Interviewer: The target is UPF0250 protein GCM10010995_09330, from Thiotrichales: MSNNGKKETPENKKEQALPAETTKAEGSETKQTETLFEFPCRFPIKIMANPQKEVAEFVLNTLEKYIENPEKIEFTTRESKTGKYISITAIFEATSKEQLDNIYQALSGHPEIHMVL

The starting antibody Fv, numbered sequentially along each chain, is: VH: EVQLLESGGGLVQPGGSLRLSCAASGFTLSSYYISWVRQAPGKGLEWVSSISASPGYTYYADSVKGRFTISRDNSKNTLYLQMNSLRAEDTAVYYCARANGGNNPSERQLSVWGQGTTVTVSS VL: QAVLTQPASLSASPGASASLTCTLRSGFSVDSFFIYWYQQKPGSPPQYLLRYDSDSDKQQGSGVPSRFSGSKDASANAGILLISGLQSEDEADYYCMIYSLRKIVFGGGTKLTVL

Folding the sequences together gives this model.
């Protein structure tokens, strides 16, 4: 038995990362949270926009431009009760901070998009 | 050398079927995004179908959806296009074209093309 | 569904420049897309030339001369292929392409004649 049991135990480290991120500091925690992301991860983005059909297509095309596996995007659109806004939720595999920054920049530049969270 | 070689074209009657092959050499087919693109005589390029890198999601132009099926056989390193219910407007040169990578956005240019195989749908 | 429109033909003199436009249908923004360009000579398959998103995110195809370059005109909602110092071998058909909602869209192509 040359190398039996040499398997390191690639245990999940999710526990220590998850609790720490949920306890982010006060008003400036967003920057610290961004530096603590472990990639790849499932990352949610929420978009509030005018209720035009073209906005949802714009969001999907923008995500497809930056995301390696666009079939795995979870994409839902919900219209507000009054019909004045749509809420778009996209969950995807984020692979780097640079990728996320590019996505946020591209989405925030659209005149029909009011907020990207 | 990285190459793609299409085959299986020919003359077929409307309503008939034909299977095109695209043999890949110099790379592993399942690691790449691969497309079928056609060109009718004297016309421009028209995208037909694509298959992504493993596990291999498939996509179709509306004009062929339900009639054409893209697939690959990794053991033969070969891409296929099964064409059923053929119509005169399917007459074209059919190219297979490989992206420069799998699903990576920076590598999606169709950089490797075969010579094409001709399909003629006529009575 | 996205649509790319190209003029059917364009002529220019040797040594001059040609500016080939690729206009995206209203309702879609050219800023959402990498614009890919292909050259095709009679009897041959297309060849990849370059892609363009911005001056900081562009890529030249292998062996493609630097006199081929891409740009975007946001006010016209268009991608542009510029060919400077035109040579007779640049006479060809030129296609723009995008990926949209997991599908590929080609423009109708422009036949460039070098006179």
């Amino acid at each position: 038995m040359s190398n039996n049991g040499k398997k390191e135990t690639p245990e999940n480290k999710k526990e220590q990362a998850l609790p720490a991120e949920t306890t982010k500091a006060e008003g400036s925690e967003t920057k610290q949270t961004e530096t603590l992301f472990e990639f790849p991860c499932r990352f949610p983005i929420k978009i509030m926009a005018n209720p035009q059909k073209e906005v949802a297509e714009f969001v999907l095309n923008t995500l497809e431009k930056y995301i390696e596996n666009p079939e795995k995007i979870e994409f839902t659109t919900r219209e507000s009760k009054t019909g004045k806004y749509i809420s778009i939720t996209a969950i995807f595999e984020a692979t780097s901070k640079e990728q996320l920054d590019n996505i946020y920049q591209a989405l925030s530049g659209h005149p029909e998009i009011h907020m990207v969270l | 050398e990285v190459q793609l070689l299409e085959s299986g074209g020919g003359l077929v009657q409307p309503g008939g079927s034909l299977r095109l092959s695209c043999a890949a050499s110099g790379f592993t087919l399942s690691s790449y995004y691969i497309s079928w693109v056609r060109q009718a005589p004297g016309k421009g390029l028209e995208w037909v179908s694509s298959i992504s890198a493993s596990p291999g999601y498939t996509y179709y132009a509306d004009s062929v959806k339900g009639r054409f099926t893209i697939s690959r056989d990794n053991s033969k390193n070969t891409l296929y296009l099964q064409m059923n219910s053929l119509r005169a407007e399917d007459t074209a040169v059919y190219y297979c074209a490989r992206a420069n990578g799998g699903n990576n956005p920076s590598e999606r240019q169709l950089s490797v093309w075969g010579q094409g195989t001709t399909v003629t749908v006529s009575s | 569904q996205a649509v790319l429109t190209q003029p059917a033909s364009l002529s220019a003199s040797p040594g001059a420049s040609a500016s080939l436009t690729c206009t995206l249908r209203s309702g879609f923004s050219v800023d959402s897309f990498f614009i890919y360009w292909y050259q095709q000579k009679p009897g041959s398959p297309p060849q990849y030339l370059l892609r363009y998103d911005s001056d900081s995110d562009k890529q030249q195809g292998s062996g493609v001369p630097s006199r081929f370059s891409g740009s975007k005109d946001a006010s016209a909602n268009a991608g542009i292929l510029l060919i400077s110092g035109l040579q007779s071998e640049d006479e060809a058909d030129y296609y723009c392409m995008i990926y949209s909602l997991r599908k590929i869209v080609f423009g109708g192509g422009t036949k460039l004649t070098v006179l």

Designer: All structures and effects on binding described here are predicted by a model, not measured in a laboratory.

Interviewer: With H: and L: marking the binder's heavy and light chains, what does glutamate in place of H:Pro55, in CDR-H2, do?

Designer: This mutant outperforms the start in silico. The proline has no lasting contact with the target, whereas the glutamate forms a salt bridge with target Lys72. Pairing that loop lysine with an opposite charge probably explains the gain, and the mutant becomes the working design.

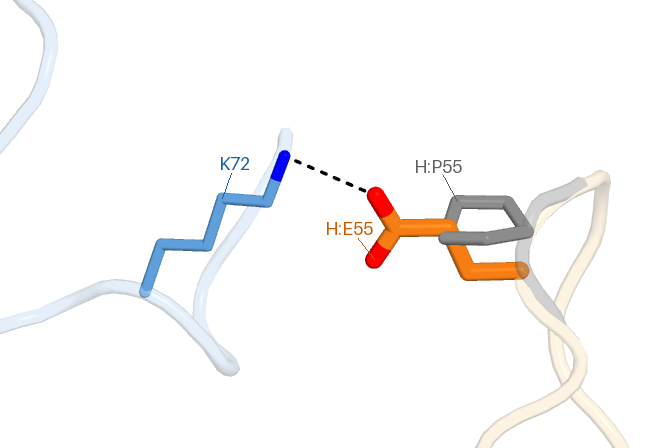
Glutamate in place of H:Pro55, with the old side chain gray, the new one orange and target Lys72 blue. Only one of the repeated predictions is pictured each time, with dashes for its possible hydrogen bonds; the text counts only contacts that most of the models share.

Interviewer: What about glutamate in place of H:Asn103, in CDR-H3?

Designer: The calculation disfavors it, so the asparagine stays. Both side chains rest against target Glu68, but the new one brings a negative charge to an acidic loop, where repulsion is a likely cost.

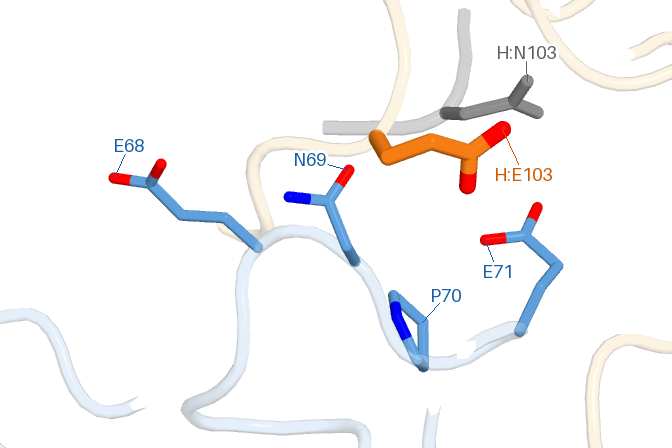
Glutamate in place of H:Asn103, with target Glu68, Asn69, Pro70 and Glu71.

Interviewer: And histidine in place of H:Arg108, in CDR-H3, together with aspartate in place of L:Leu101, in CDR-L3?

Designer: The pair underperforms by a wide margin in silico and is dropped. In the working design, the arginine hydrogen-bonds to the backbone of target Glu64 and Ile67. The leucine lies against target Glu57, Leu60 and Asn61, with a backbone hydrogen bond to that asparagine. The mutant cannot be placed reliably on the target, so its contacts are unknown, and either mutation or both could be responsible.

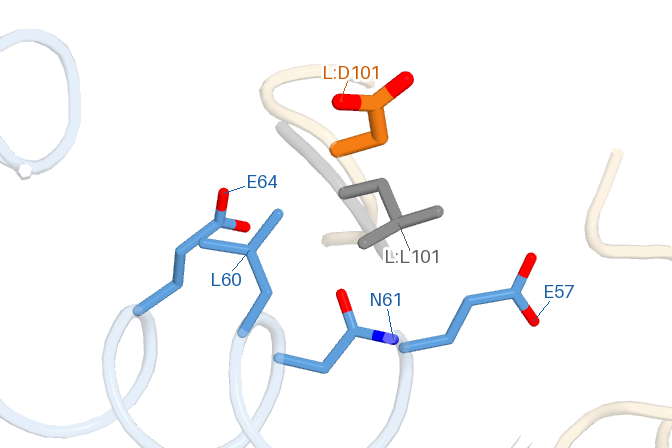
Aspartate in place of L:Leu101, with target Glu57, Leu60, Asn61 and Glu64.

Interviewer: How does alanine in place of L:Asp53, in CDR-L2, fare?

Designer: It is strongly disfavored by the calculation. The aspartate makes a salt bridge with target Lys65, which a methyl group cannot replace, and the mutant has no dependable predicted binding mode. That charge pair appears to be an anchor, and the aspartate is kept.

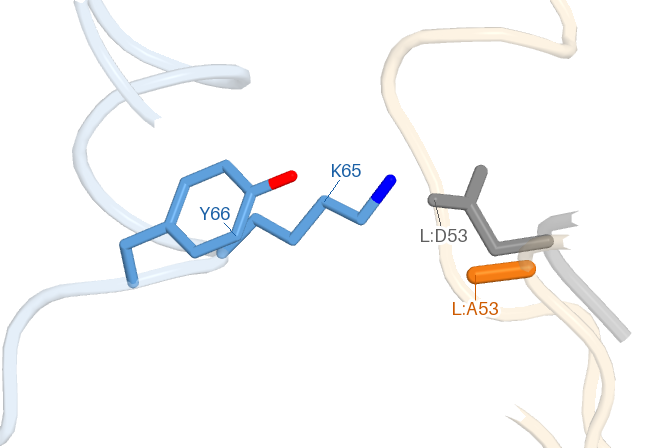
Alanine in place of L:Asp53, with target Lys65 and Tyr66.

Interviewer: What comes of arginine in place of H:Ser106, in CDR-H3, plus isoleucine in place of L:Phe28, in CDR-L1?

Designer: The calculation favors the combination, and both mutations join the working design. Neither original residue has a steady target contact, nor does the isoleucine, and the arginine only grazes target Tyr66. Elsewhere, H:Tyr57 gains contact with target Lys72 and H:Asn103 with target Asn69, while H:Tyr59 loses its hydrogen bond to target Glu71. These mixed changes offer no clear explanation, and neither mutation can take the credit alone.

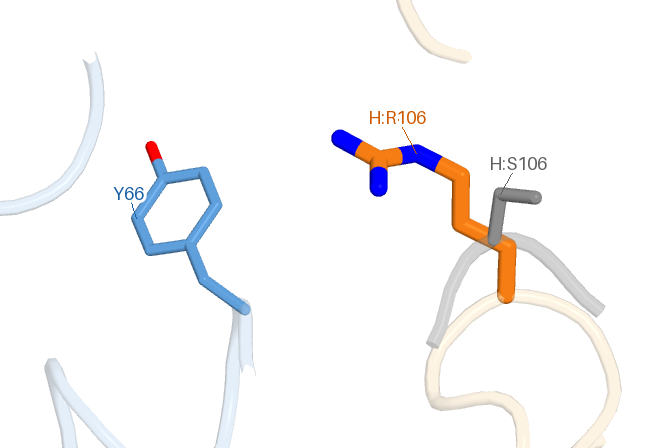
Arginine in place of H:Ser106, with target Tyr66.

Interviewer: What happens with tyrosine in place of L:Phe33, in CDR-L1?

Designer: It underperforms badly in silico, so phenylalanine remains. Both rings sit against target Asn61, and the tyrosine adds hydrogen bonds to target Glu57 and Asn61. However, the binder shifts, and H:Tyr57 loses its contact with target Lys72, as does H:Pro105 with target Tyr66. Accommodating the hydroxyl may cost more across the interface than its hydrogen bonds return.

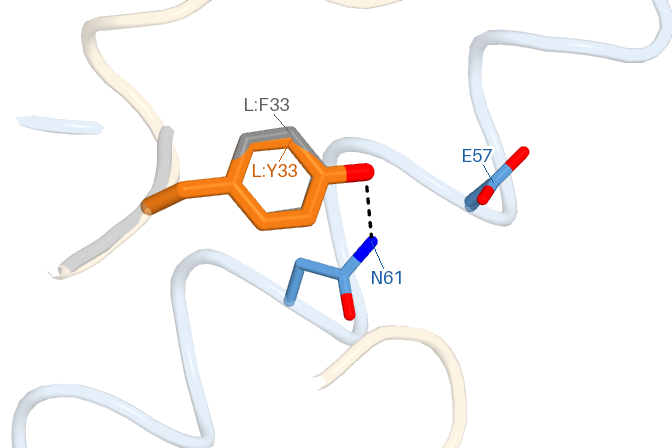
Tyrosine in place of L:Phe33, with target Glu57 and Asn61 and the old binder laid onto the new pose.

Interviewer: And next door, tyrosine in place of L:Ser32?

Designer: That mutant is disfavored by the calculation and set aside. The serine only brushes target Phe58 and Lys65, while the tyrosine packs against Phe58. Aromatic rings often pair well, so the contacts do not account for this result.

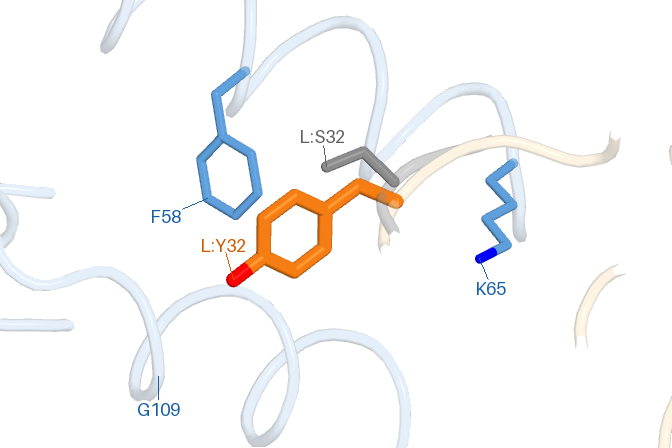
Tyrosine in place of L:Ser32, with target Phe58, Lys65 and Gly109.

Interviewer: What does glutamine in place of L:Lys103, in CDR-L3, do?

Designer: It comes out about level with the working design in silico. Neither side chain engages the target steadily, which may be why removing the charge matters little, although H:Asn103 loses its packing against target Asn69. The lysine stays.

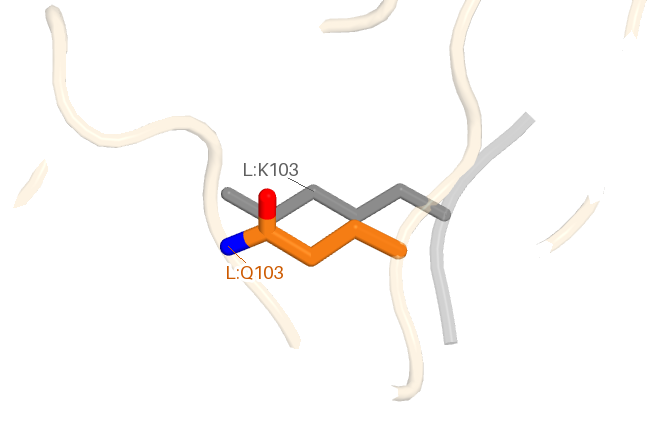
Glutamine in place of L:Lys103, with no target residue near enough to draw.

Interviewer: How about phenylalanine in place of L:Asp31, in CDR-L1?

Designer: The calculation shows no real preference, and aspartate is retained. Either residue hydrogen-bonds to target Lys65 through its own backbone, which needs no particular side chain. Packing of H:Tyr57 against target Lys72 and of H:Asn103 against target Asn69 disappears without evident cost.

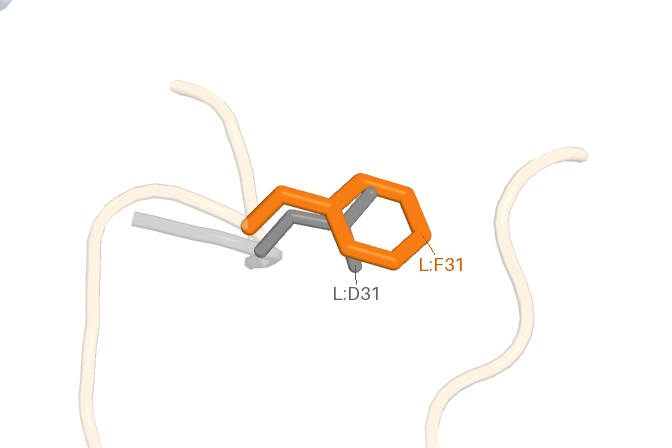
Phenylalanine in place of L:Asp31, with no target residue near enough to draw.

Interviewer: In the same loop, what about aspartate in place of L:Phe34?

Designer: It is heavily disfavored by the calculation and is not carried forward. The phenylalanine lies against target Lys65, which the aspartate scarcely reaches. An acid might seem a natural partner, but lysine also has a long hydrocarbon stem. The ring probably covers that stem while L:Asp53 pairs with the charge.

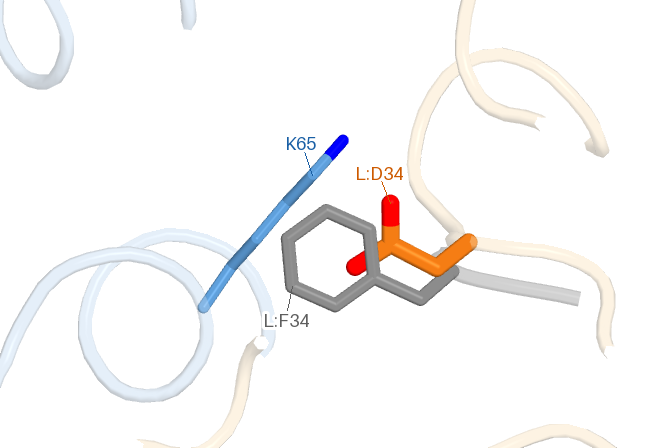
Aspartate in place of L:Phe34, with target Lys65.

Interviewer: How does tyrosine in place of H:Arg108 fare?

Designer: This mutant greatly underperforms in silico, so arginine stays. In the current working design the arginine only skims target Glu64 and Pro70, and the tyrosine skims Pro70 alone. H:Asn103 gains a backbone-to-backbone hydrogen bond with target Asn69, and H:Tyr57 loses its packing against target Lys72. These small changes hardly explain so large a drop. The arginine's backbone hydrogen bonds seen earlier suggest that its reach and donor groups may matter.

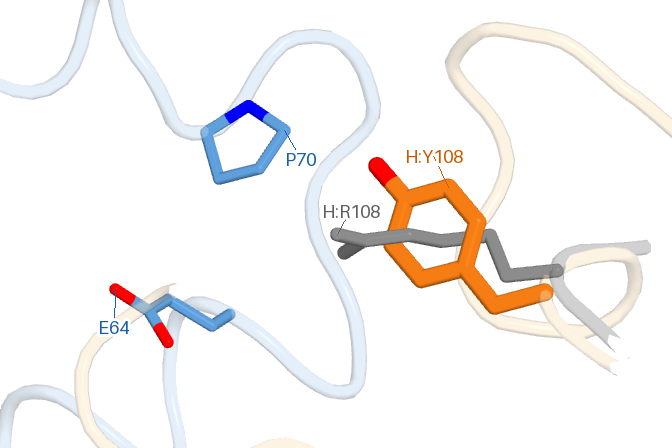
Tyrosine in place of H:Arg108, with target Glu64 and Pro70.

Interviewer: And proline in place of H:Ala53, in CDR-H2?

Designer: It outperforms the working design in silico and is carried forward. Neither residue has a steady target contact, but the binder shifts. H:Tyr33 now rests against target Glu71 and hydrogen-bonds to it, and H:Tyr59 regains its bond to the same glutamate. Meanwhile H:Tyr57 gives up its contact with target Lys72, and H:Asn103 its hydrogen bond and packing with target Asn69. Proline restricts the backbone, so it may act indirectly, shaping the loop so that nearby tyrosines meet Glu71.

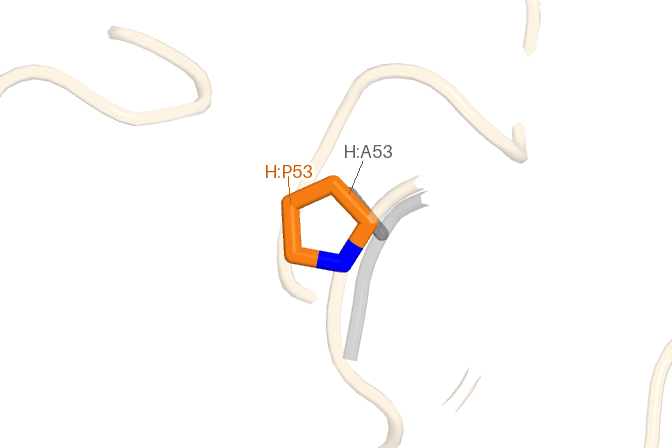
Proline in place of H:Ala53, with no target residue near enough to draw.

Interviewer: What comes of asparagine in place of H:Tyr57, in CDR-H2, with histidine in place of L:Ser100, in CDR-L3?

Designer: The calculation strongly disfavors the pair, and neither is kept. Beforehand, the tyrosine lies against target Glu71 and the serine lightly touches target Asn61 and Glu64. The mutant docks differently, with the asparagine just reaching target Asn61 and the histidine making no steady contact. Losing the ring or crowding the serine's position could each contribute, but their effects cannot be separated.

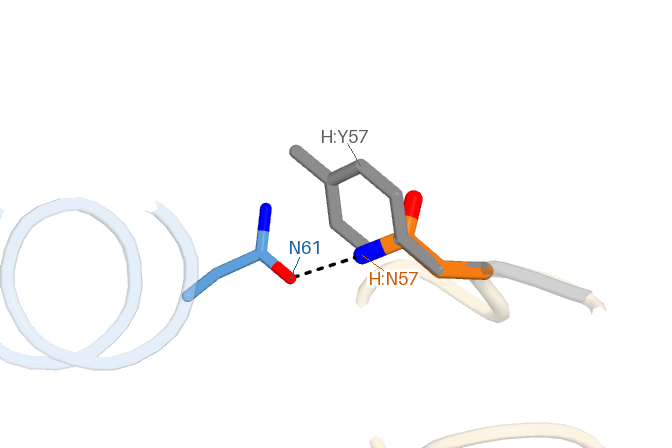
Asparagine in place of H:Tyr57, with target Asn61 and the old binder laid onto the new pose.

Interviewer: What about leucine in place of L:Asp31?

Designer: It roughly ties in silico, leaving the working design unchanged. Both residues make only glancing contact with target Lys65. Together with the phenylalanine result, this suggests a tolerant position.

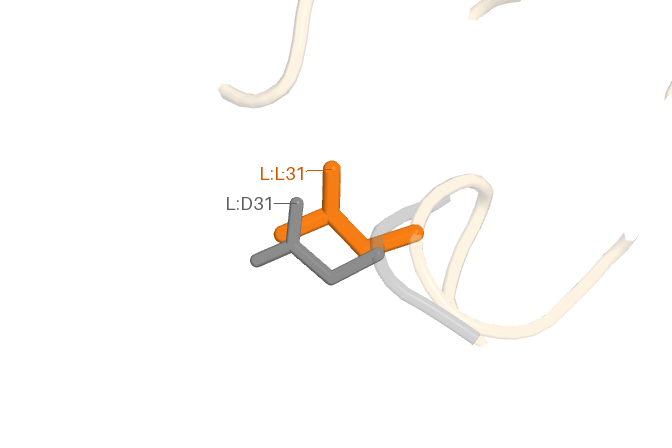
Leucine in place of L:Asp31, with no target residue near enough to draw.

Interviewer: Which design ranks highest overall?

Designer: The one carrying H:Pro53, H:Glu55, H:Arg106 and L:Ile28. It far outperforms the start in silico, and its interface is predicted with confidence. Its sequence is: VH: EVQLLESGGGLVQPGGSLRLSCAASGFTLSSYYISWVRQAPGKGLEWVSSISPSEGYTYYADSVKGRFTISRDNSKNTLYLQMNSLRAEDTAVYYCARANGGNNPRERQLSVWGQGTTVTVSS VL: QAVLTQPASLSASPGASASLTCTLRSGISVDSFFIYWYQQKPGSPPQYLLRYDSDSDKQQGSGVPSRFSGSKDASANAGILLISGLQSEDEADYYCMIYSLRKIVFGGGTKLTVL

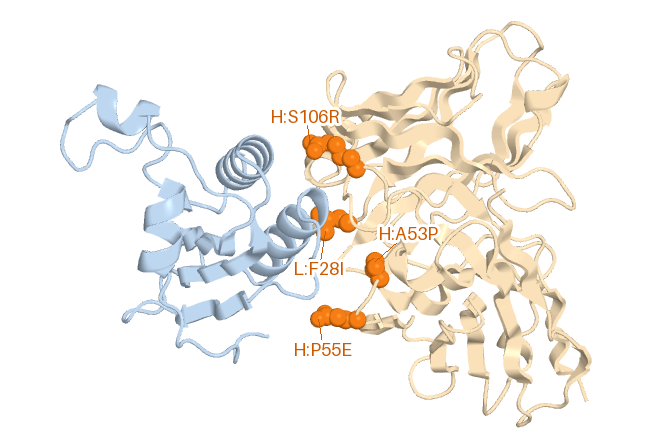
The whole final complex, with the target pale blue, the binder pale orange and the side chains that differ from the start as orange spheres.

Interviewer: So what does this target want from a binder?

Designer: Along the target helix from Glu57 to Tyr66, the predictions favor nonpolar packing with a well-placed charge. Target Lys65 takes an acid at L:Asp53 and a ring at L:Phe34, while target Asn61 is covered by L:Phe33, preferred without a hydroxyl. L:Leu101 adds packing, though no mutant isolates its role, and its backbone and that of L:Arg102 hydrogen-bond to target Glu64.

At the adjoining target loop, they favor an acid at H:Glu55 for Lys72, and an arrangement with H:Tyr33, H:Tyr57 and H:Tyr59 around Glu71, perhaps helped by H:Pro53. H:Pro105 rests against target Tyr66, Ile67 and Glu68. Arginine is preferred at H:Arg108, which in the final model bonds to the backbone of target Glu64, Ile67 and Glu68.

The predictions argue against removing the acid at L:Asp53, putting acids at H:Asn103 or L:Phe34, and introducing tyrosine at L:Ser32, L:Phe33 or H:Arg108. They favor designs that keep both helix and loop engaged, and an added local contact does not by itself mean better predicted binding.